The starting design is a 68-residue minibinder that lies along exposed strands of its target, a DUF4176 domain-containing protein from an unclassified Sarcina. All structures and binding outcomes here come from computation, not experiment.

Target: MKYDRLLPIGSVIRIRGGKDLLMIMGCNQVNLQTRQLFDYSGVLYPTGYTDDHHVYIFDHDDIEAVYAVGYLDEESRAFQQEAVMENKKLRTGAMTVDELLGTGRSFDR

Starting design: VRPLLPEDEDAVAFVMRNPAGVHALNGRRDARGRAVLEMVRLRSREQLRAFVAAADAGDPSAFFRSLQ

The predicted pose of the binder on its target:
Amino acid sequence: MKYDRLLPIGSVIRIRGGKDLLMIMGCNQVNLQTRQLFDYSGVLYPTGYTDDHHVYIFDHDDIEAVYAVGYLDEESRAFQQEAVMENKKLRTGAMTVDELLGTGRSFDR
Amino acid sequence: VRPLLPEDEDAVAFVMRNPAGVHALNGRRDARGRAVLEMVRLRSREQLRAFVAAADAGDPSAFFRSLQ
């Protein structure tokens, strides 16, 4: 699957105007002060998370180039499908950020 | 594109999704001004609500302190 909406966790990308590569580590990021939704969080490729705390927040439209698409096994494919659906709902207004914060799907146990 | 904790901010709180679940993220600065990230996987709806409430009260680190 290409990068139509959300790239999988582990994808390696370059943002507009940047020379460094990022590894995607999370998606559907919500800033709790502004309630603003961002598509991704990422860390520097190939270093990853370090003491320097270079974690970056960005949207799909900020991506200029894709160098690798993250590996999807059975479990991560299910997550990816759900994440794409949630992102679409949030972006079209079918779901609000406050509703997302209240759903707690990973808490069903 | 922006860093999780921009240079002109002292703290920021996020909720993030990945295959492991839902995570609380808090970027803050230590006594020397260096960026520090606190991160934990949220284990319950109550924990999520507590983190959101702490962030709304202006002290998301209080949530992390309560876990100790």

The binder's first strand pairs with the target backbone, with Ala13, Val15 and Arg17 hydrogen-bonding to target Leu32, Val30 and Cys27. Its N-terminal loop pairs with target Val55 and Ile57. Its first helix covers target Leu32, and binder Asp56 forms a salt bridge with target Arg35.

Each step makes substitutions in the working design, the best binder up to that point.

## Step 1: Val1 to Lys, Arg43 to Val

Binder Val1 nestles among target Ile15, Tyr56, Phe58 and Asp62, while Arg43 grazes target Phe107. Would you keep this variant or drop it?

Prediction: Drop it; computed binding suffers greatly, and the binder has no reliable placement. A charged lysine may suit the largely nonpolar site poorly, though either substitution could be responsible.

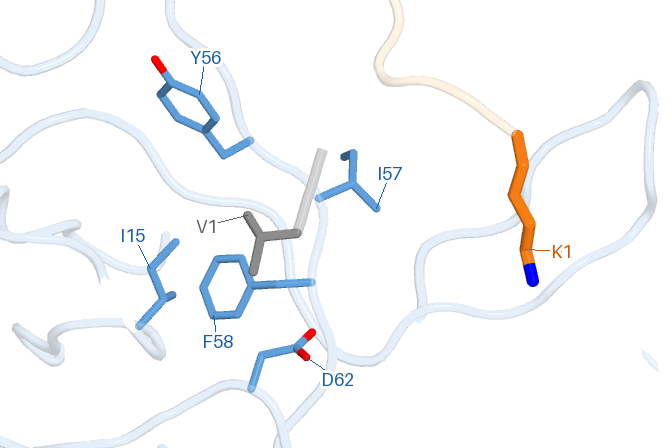
Val1 to Lys near target Ile15, Tyr56, Phe58 and Asp62, with the old side chain gray, the new one orange and target residues blue. Dashes in these pictures mark polar contacts in a single prediction; the text follows the consensus of the predictions, so the two can differ.

## Step 2: Leu4 to Arg

Binder Leu4 rests against target Val55 and Ile57 and shares a backbone hydrogen bond with the former. Is arginine harmful or helpful to the complex?

Prediction: Harmful, so Leu4 stays. Arg4 finds no lasting contact, binder Arg2 loses its backbone bond, and binder Val1 loses some packing. Leucine probably pins the whole loop to this hydrophobic surface.

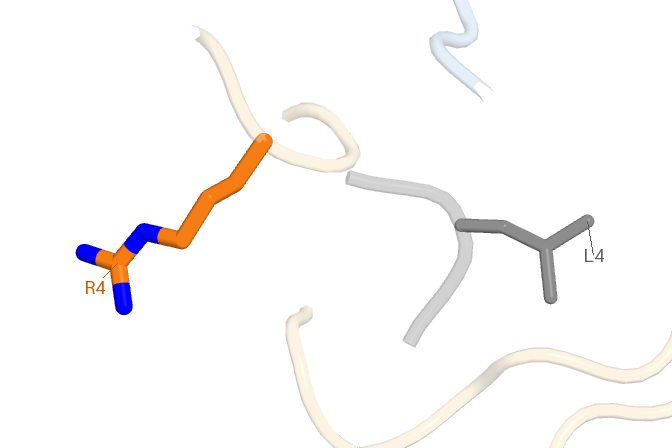
Leu4 to Arg, with no target residue near enough to draw.

## Step 3: Asn18 to Thr

Binder Asn18, in the loop after the first strand, brushes target Met25 and Phe79. How does threonine affect the thermodynamic favourability of binding?

Prediction: It is essentially unaffected, and Asn18 stays. Thr18 also makes only glancing contacts. Binder Arg17 gains a salt bridge to target Glu82 while some packing elsewhere is lost, changes that may offset each other.

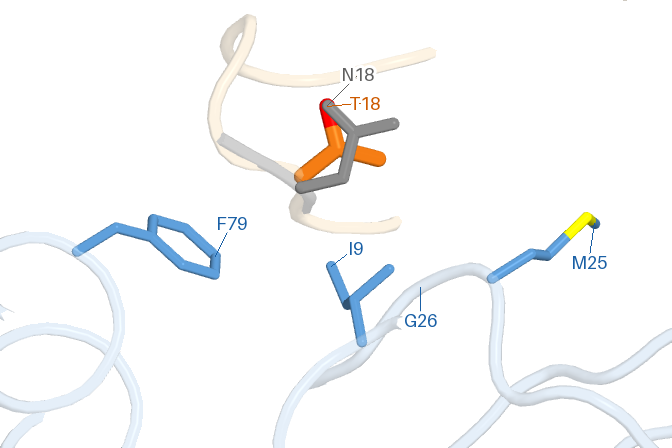
Asn18 to Thr beside target Ile9, Met25, Gly26 and Phe79.

## Step 4: Val22 to Pro

Val22, in the binder's second strand, leans on target Phe107. Does proline strengthen or weaken the complex?

Prediction: It strengthens the modelled complex, and Pro22 joins the working design. Proline itself has no persistent target contact. Binder Met39 now meets target Tyr49, and binder Arg17 leaves target Phe79. The ring may favor a useful backbone shape, but the contacts give no clear explanation.

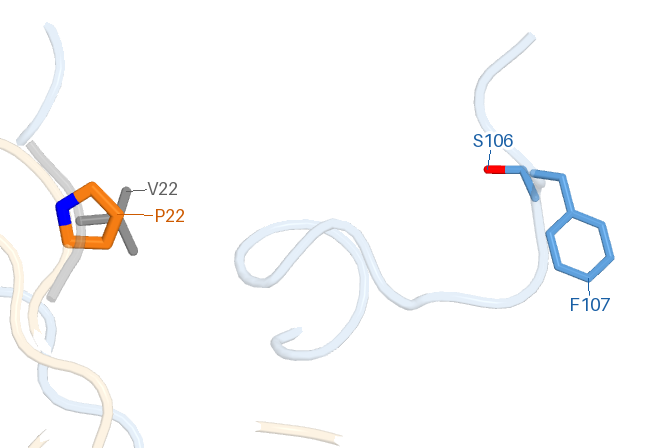
Val22 to Pro near target Ser106 and Phe107.

## Step 5: Arg2 to Ile, Arg49 to Lys

Binder Arg2 pairs through its backbone with target Ile57, and Arg49, in the first helix, skims target Gly102. True or false: this variant no longer binds as well as the working design.

Prediction: True, it is expected to bind less well, so both arginines stay. Ile2 keeps the backbone bond and Lys49 the faint contact, leaving the decline unexplained.

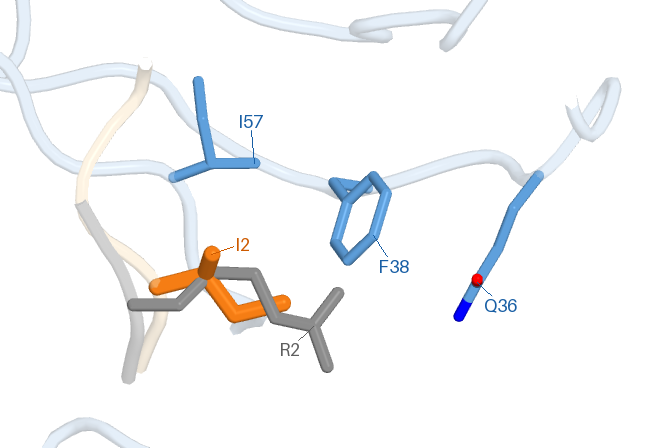
Arg2 to Ile beside target Gln36, Phe38 and Ile57.

## Step 6: Arg17 to Tyr

Binder Arg17 hydrogen-bonds to the backbones of target Cys27 and Leu100 and lies against the latter. Would tyrosine make the design bind any differently?

Prediction: Yes, far more weakly in the model, with no dependable bound arrangement. Arg17 stays. A rigid aromatic ring may not fit where a slender, flexible side chain does.

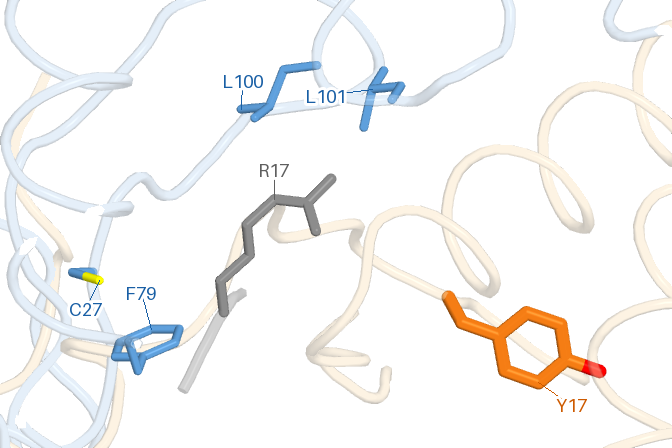
Arg17 to Tyr among target Cys27, Phe79, Leu100 and Leu101.

## Step 7: Val12 to Tyr

Val12, at the start of the binder's first strand, only lightly meets target Asn31 and Gln33. Would you keep the tyrosine variant or drop it?

Prediction: Drop it; predicted binding falls sharply and no convincing complex forms. Such faint contacts do not account for this. Valine may instead support the binder's own fold.

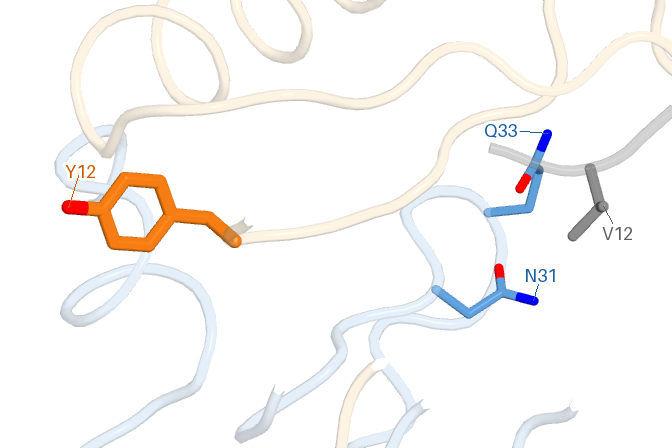
Val12 to Tyr near target Asn31 and Gln33.

## Step 8: Ala11 to Gln, Asn18 to Thr

Both sit in binder loops, where Ala11 grazes target Gln33 and Asn18 now rests on target Ile9. Is the pair harmful or helpful to the complex?

Prediction: Neither; it is roughly neutral and is not carried forward. Gln11 and Thr18 touch the target only lightly. Added packing of binder Arg17 against target Cys27, Asn28 and Phe79 may make up for the looser contact at position 18.

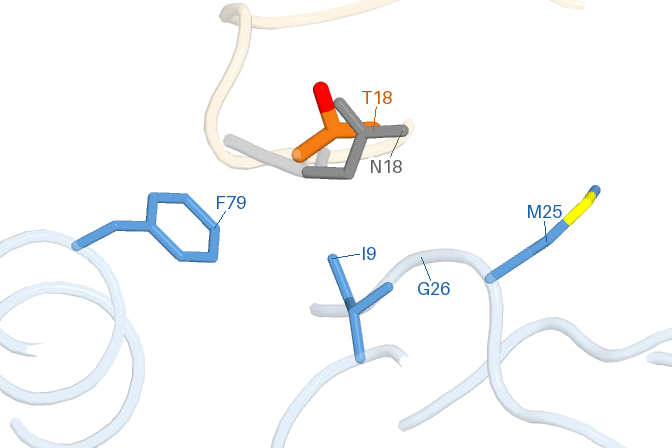
Asn18 to Thr with target Ile9, Met25, Gly26 and Phe79.

## Step 9: Val52 to Leu, Ala55 to Lys

Val52 and Ala55 share a face of the binder's first helix, both pressing on target Leu32. How do these substitutions affect the favourability of binding?

Prediction: It goes down steeply, the binder cannot be placed with confidence, and the pair is discarded. Both side chains grow and one adds charge, so crowding around target Leu32 is plausible, though their effects cannot be separated.

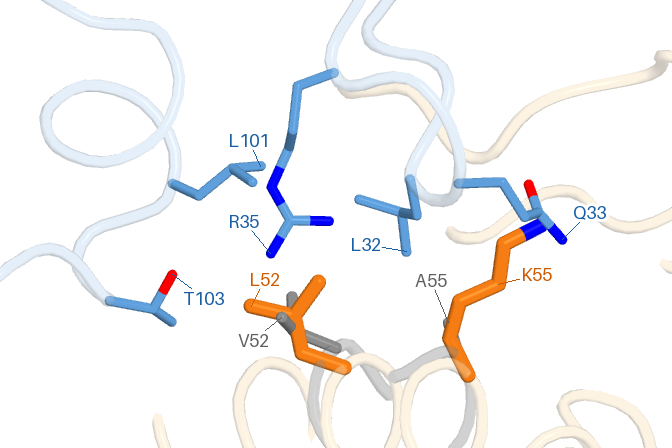
Val52 to Leu and Ala55 to Lys near target Leu32, Arg35 and Leu101.

## Step 10: Val12 to Ala, Val15 to Ala

Binder Val12 skims target Asn31 and Gln33. Binder Val15 pairs with target Val30 and tucks against target Leu32 and Leu101. Does trimming both strengthen or weaken the complex?

Prediction: It greatly weakens the modelled complex, leaving no trustworthy pose, so both valines stay. Alanine offers less hydrophobic surface and favors strands less, which could matter at either position.

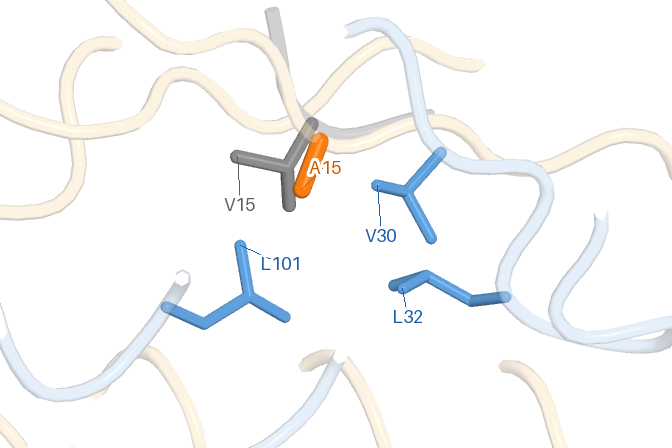
Val15 to Ala beside target Val30, Leu32 and Leu101.

## Step 11: Ala11 to Gln, Glu46 to Arg

Binder Ala11 just reaches target Gln33, while Glu46, in the binder's first helix, has no regular target partner. True or false: this variant binds less well than the working design.

Prediction: False; it is predicted to bind better, and both substitutions are kept. Neither gains a direct contact, although binder Val52 now reaches target Leu101 and binder Met39 leaves target Tyr49. Gln11 was part of a neutral pair in step 8, which hints at the charge reversal, but Arg46 is untested alone and the cause is uncertain.

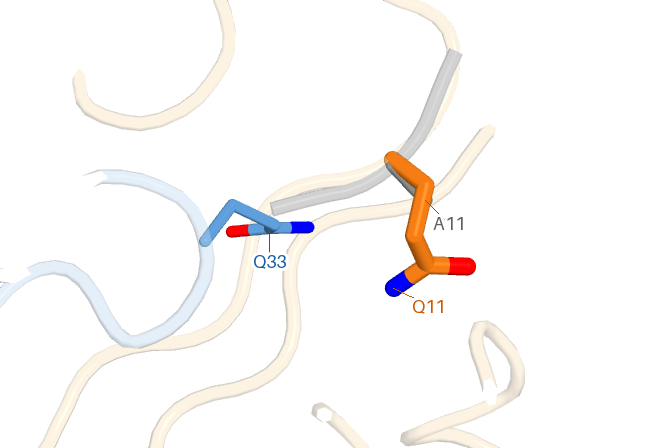
Ala11 to Gln next to target Gln33.

## Step 12: Arg17 to Gln

In the working design, Arg17 still pairs with target Cys27 and now forms a salt bridge with target Glu86. Would glutamine make the design bind any differently?

Prediction: Yes, more strongly in the model, so Gln17 is adopted. The salt bridge goes, but glutamine keeps the backbone bond and settles against target Cys27 and Asn28. Target Met25 gains a backbone hydrogen bond from binder Asn18 and packing from binder Met39. A shorter polar side chain seems to let this region seat more closely.

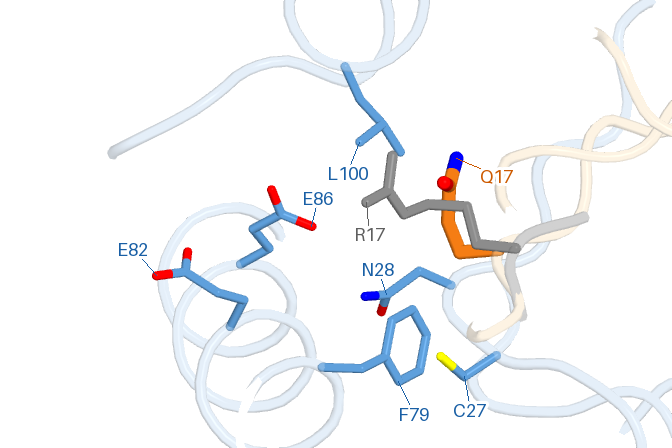
Arg17 to Gln among target Cys27, Asn28, Glu86 and Leu100.

## Step 13: Val15 to Phe

Binder Val15 lies against target Leu32 and Leu101, its backbone bonded to target Val30. Would you keep the phenylalanine variant or drop it?

Prediction: Either way; computed binding hardly shifts, and Val15 remains. Phe15 keeps the bond and the contact with target Leu101, trading target Leu32 for Val30 and Leu100. Binder Val52 also slips off target Leu32. The larger ring apparently redistributes packing without a net gain.

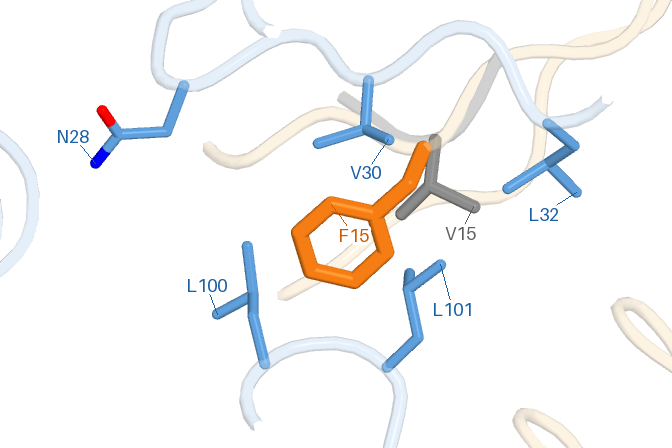
Val15 to Phe among target Val30, Leu32, Leu100 and Leu101.

## Step 14: Ala13 to Gly, Phe14 to Ile

In the binder's first strand, Ala13 touches target Leu32, and Phe14 spans target Val30, Asn31, Phe38 and Ile57. Is the pair harmful or helpful?

Prediction: Harmful, and it is set aside. Gly13 keeps its backbone bonds but loses the side-chain packing, while Ile14 covers only target Val30 and Ile57. Reduced nonpolar contact and glycine's flexibility could both contribute.

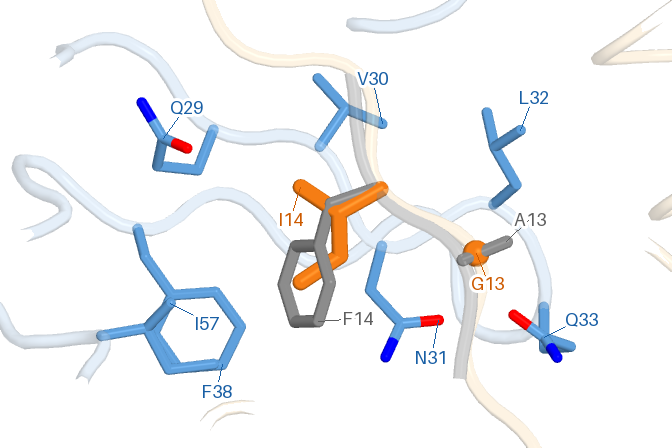
Ala13 to Gly and Phe14 to Ile beside target Val30, Leu32, Phe38 and Ile57.

## Step 15: Ala13 to Gln

Binder Ala13 rests on target Leu32 and hydrogen-bonds through its backbone to that residue and target Gln33. How does glutamine affect the favourability of binding?

Prediction: It goes down, so Ala13 stays. Gln13 keeps those contacts and adds a hydrogen bond to target Gln33. However, binder Gln17 loses its packing on target Asn28, and binder Asn18 and Met39 lose their hold on target Met25. The local gain appears to cost a good fit at the strand's far end.

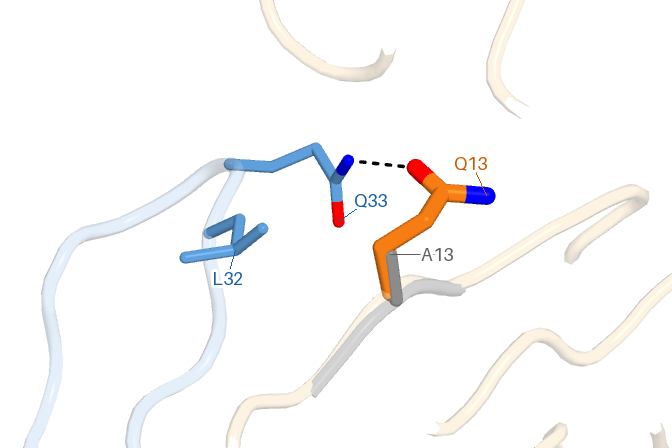
Ala13 to Gln beside target Leu32 and Gln33.

## Step 16: Phe14 to Val, Leu37 to Thr

Binder Phe14 covers target Val30, Asn31, Phe38 and Ile57. Leu37, in the binder's third strand, sits against target His53 and Val55 and bonds through its backbone to target Tyr49 and His53. Does the pair strengthen or weaken the complex?

Prediction: It weakens the modelled complex severely and is dropped. The binder shifts, with Val14 scarcely reaching target Gln29 and Val30, and Thr37 holding target Tyr49 and Val55 but losing His53. Shrinking both hydrophobic side chains probably removes support for the original pose.

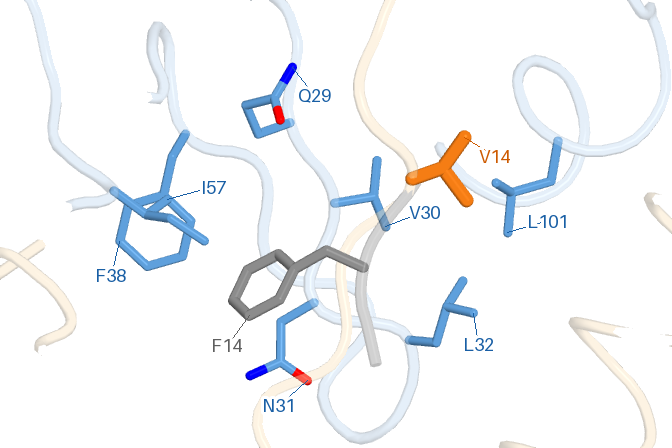
Phe14 to Val among target Val30, Asn31, Phe38 and Ile57.

## Step 17: Gln17 to Met

Binder Gln17 pairs with target Cys27 and fits against both it and target Asn28. True or false: with methionine, the design no longer binds as well.

Prediction: True, it is expected to bind less well, and Gln17 stays. Met17 turns toward target Leu100, and its backbone bond moves to target Asn28. Binder Met16 and Asn18 lose contacts with target Met25. The nonpolar side chain may draw the strand out of alignment.

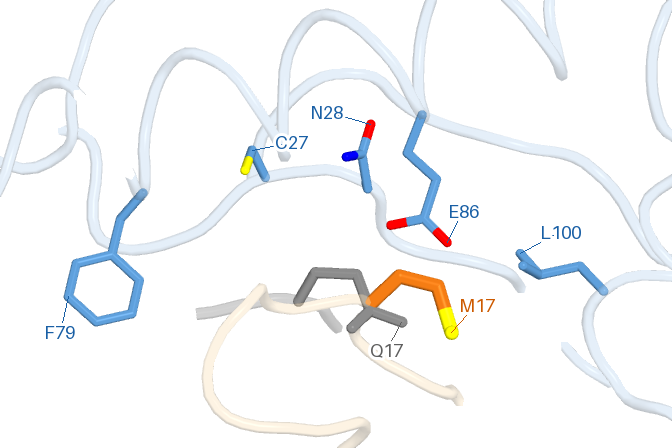
Gln17 to Met near target Cys27, Asn28 and Leu100.

## Step 18: Pro19 to Asn

Binder Pro19, in the loop beyond the first strand, nestles against target Ile9 and Phe79. Would asparagine make the design bind any differently?

Prediction: Yes, more weakly in the model, so Pro19 stays. Asn19 retains only target Phe79, and binder Asn18 loses its bond to target Met25. Proline's rigid, nonpolar ring likely both suits this patch and steadies the loop.

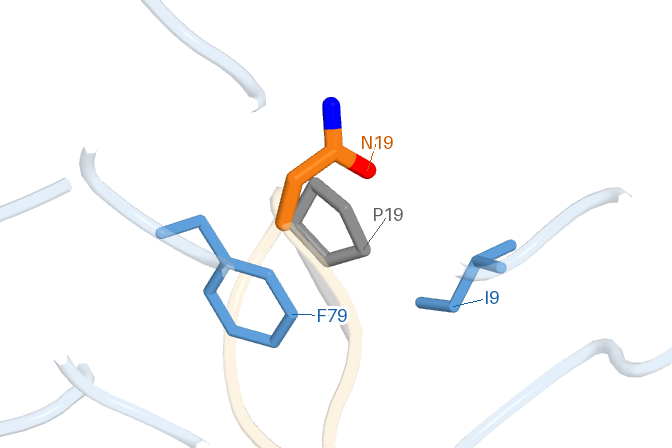
Pro19 to Asn beside target Ile9 and Phe79.

## What the target wants

The best design overall carries Ala11 to Gln, Arg17 to Gln, Val22 to Pro and Glu46 to Arg. Its predicted binding is far better than the starting design's, and its interface is modelled with confidence.

Final design: VRPLLPEDEDQVAFVMQNPAGPHALNGRRDARGRAVLEMVRLRSRRQLRAFVAAADAGDPSAFFRSLQ

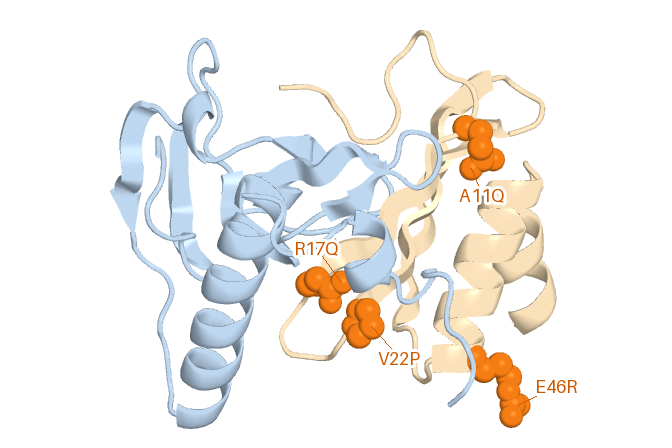
The final complex, with the target pale blue, the binder pale orange and side chains that differ from the start as orange spheres.

The predictions favor a binder strand paired along target Cys27 to Leu32, with side chains fitted to each site. That means a small alanine at binder position 13, a broad aromatic ring at 14, and a hydrophobic residue at 15, where valine and phenylalanine fare alike. At 17, neutral, polar glutamine does better than arginine, methionine or tyrosine, and proline at 19 suits target Ile9 and Phe79.

Around that strand, the predictions favor nonpolar anchors: binder Val1 and Leu4 along target Val55 to Phe58, binder Leu37 on target His53 and Val55, and compact binder Val52 and Ala55 over target Leu32. Of these, only Leu4 is tested alone. Binder Val12, Pro22 and the pair of Gln11 and Arg46 are also favored despite little direct contact.

The computed outcomes argue against putting charge on the hydrophobic patches, shrinking the anchors, placing tyrosine at binder position 12 or 17, or gaining a local hydrogen bond at the expense of the fit along the rest of the strand.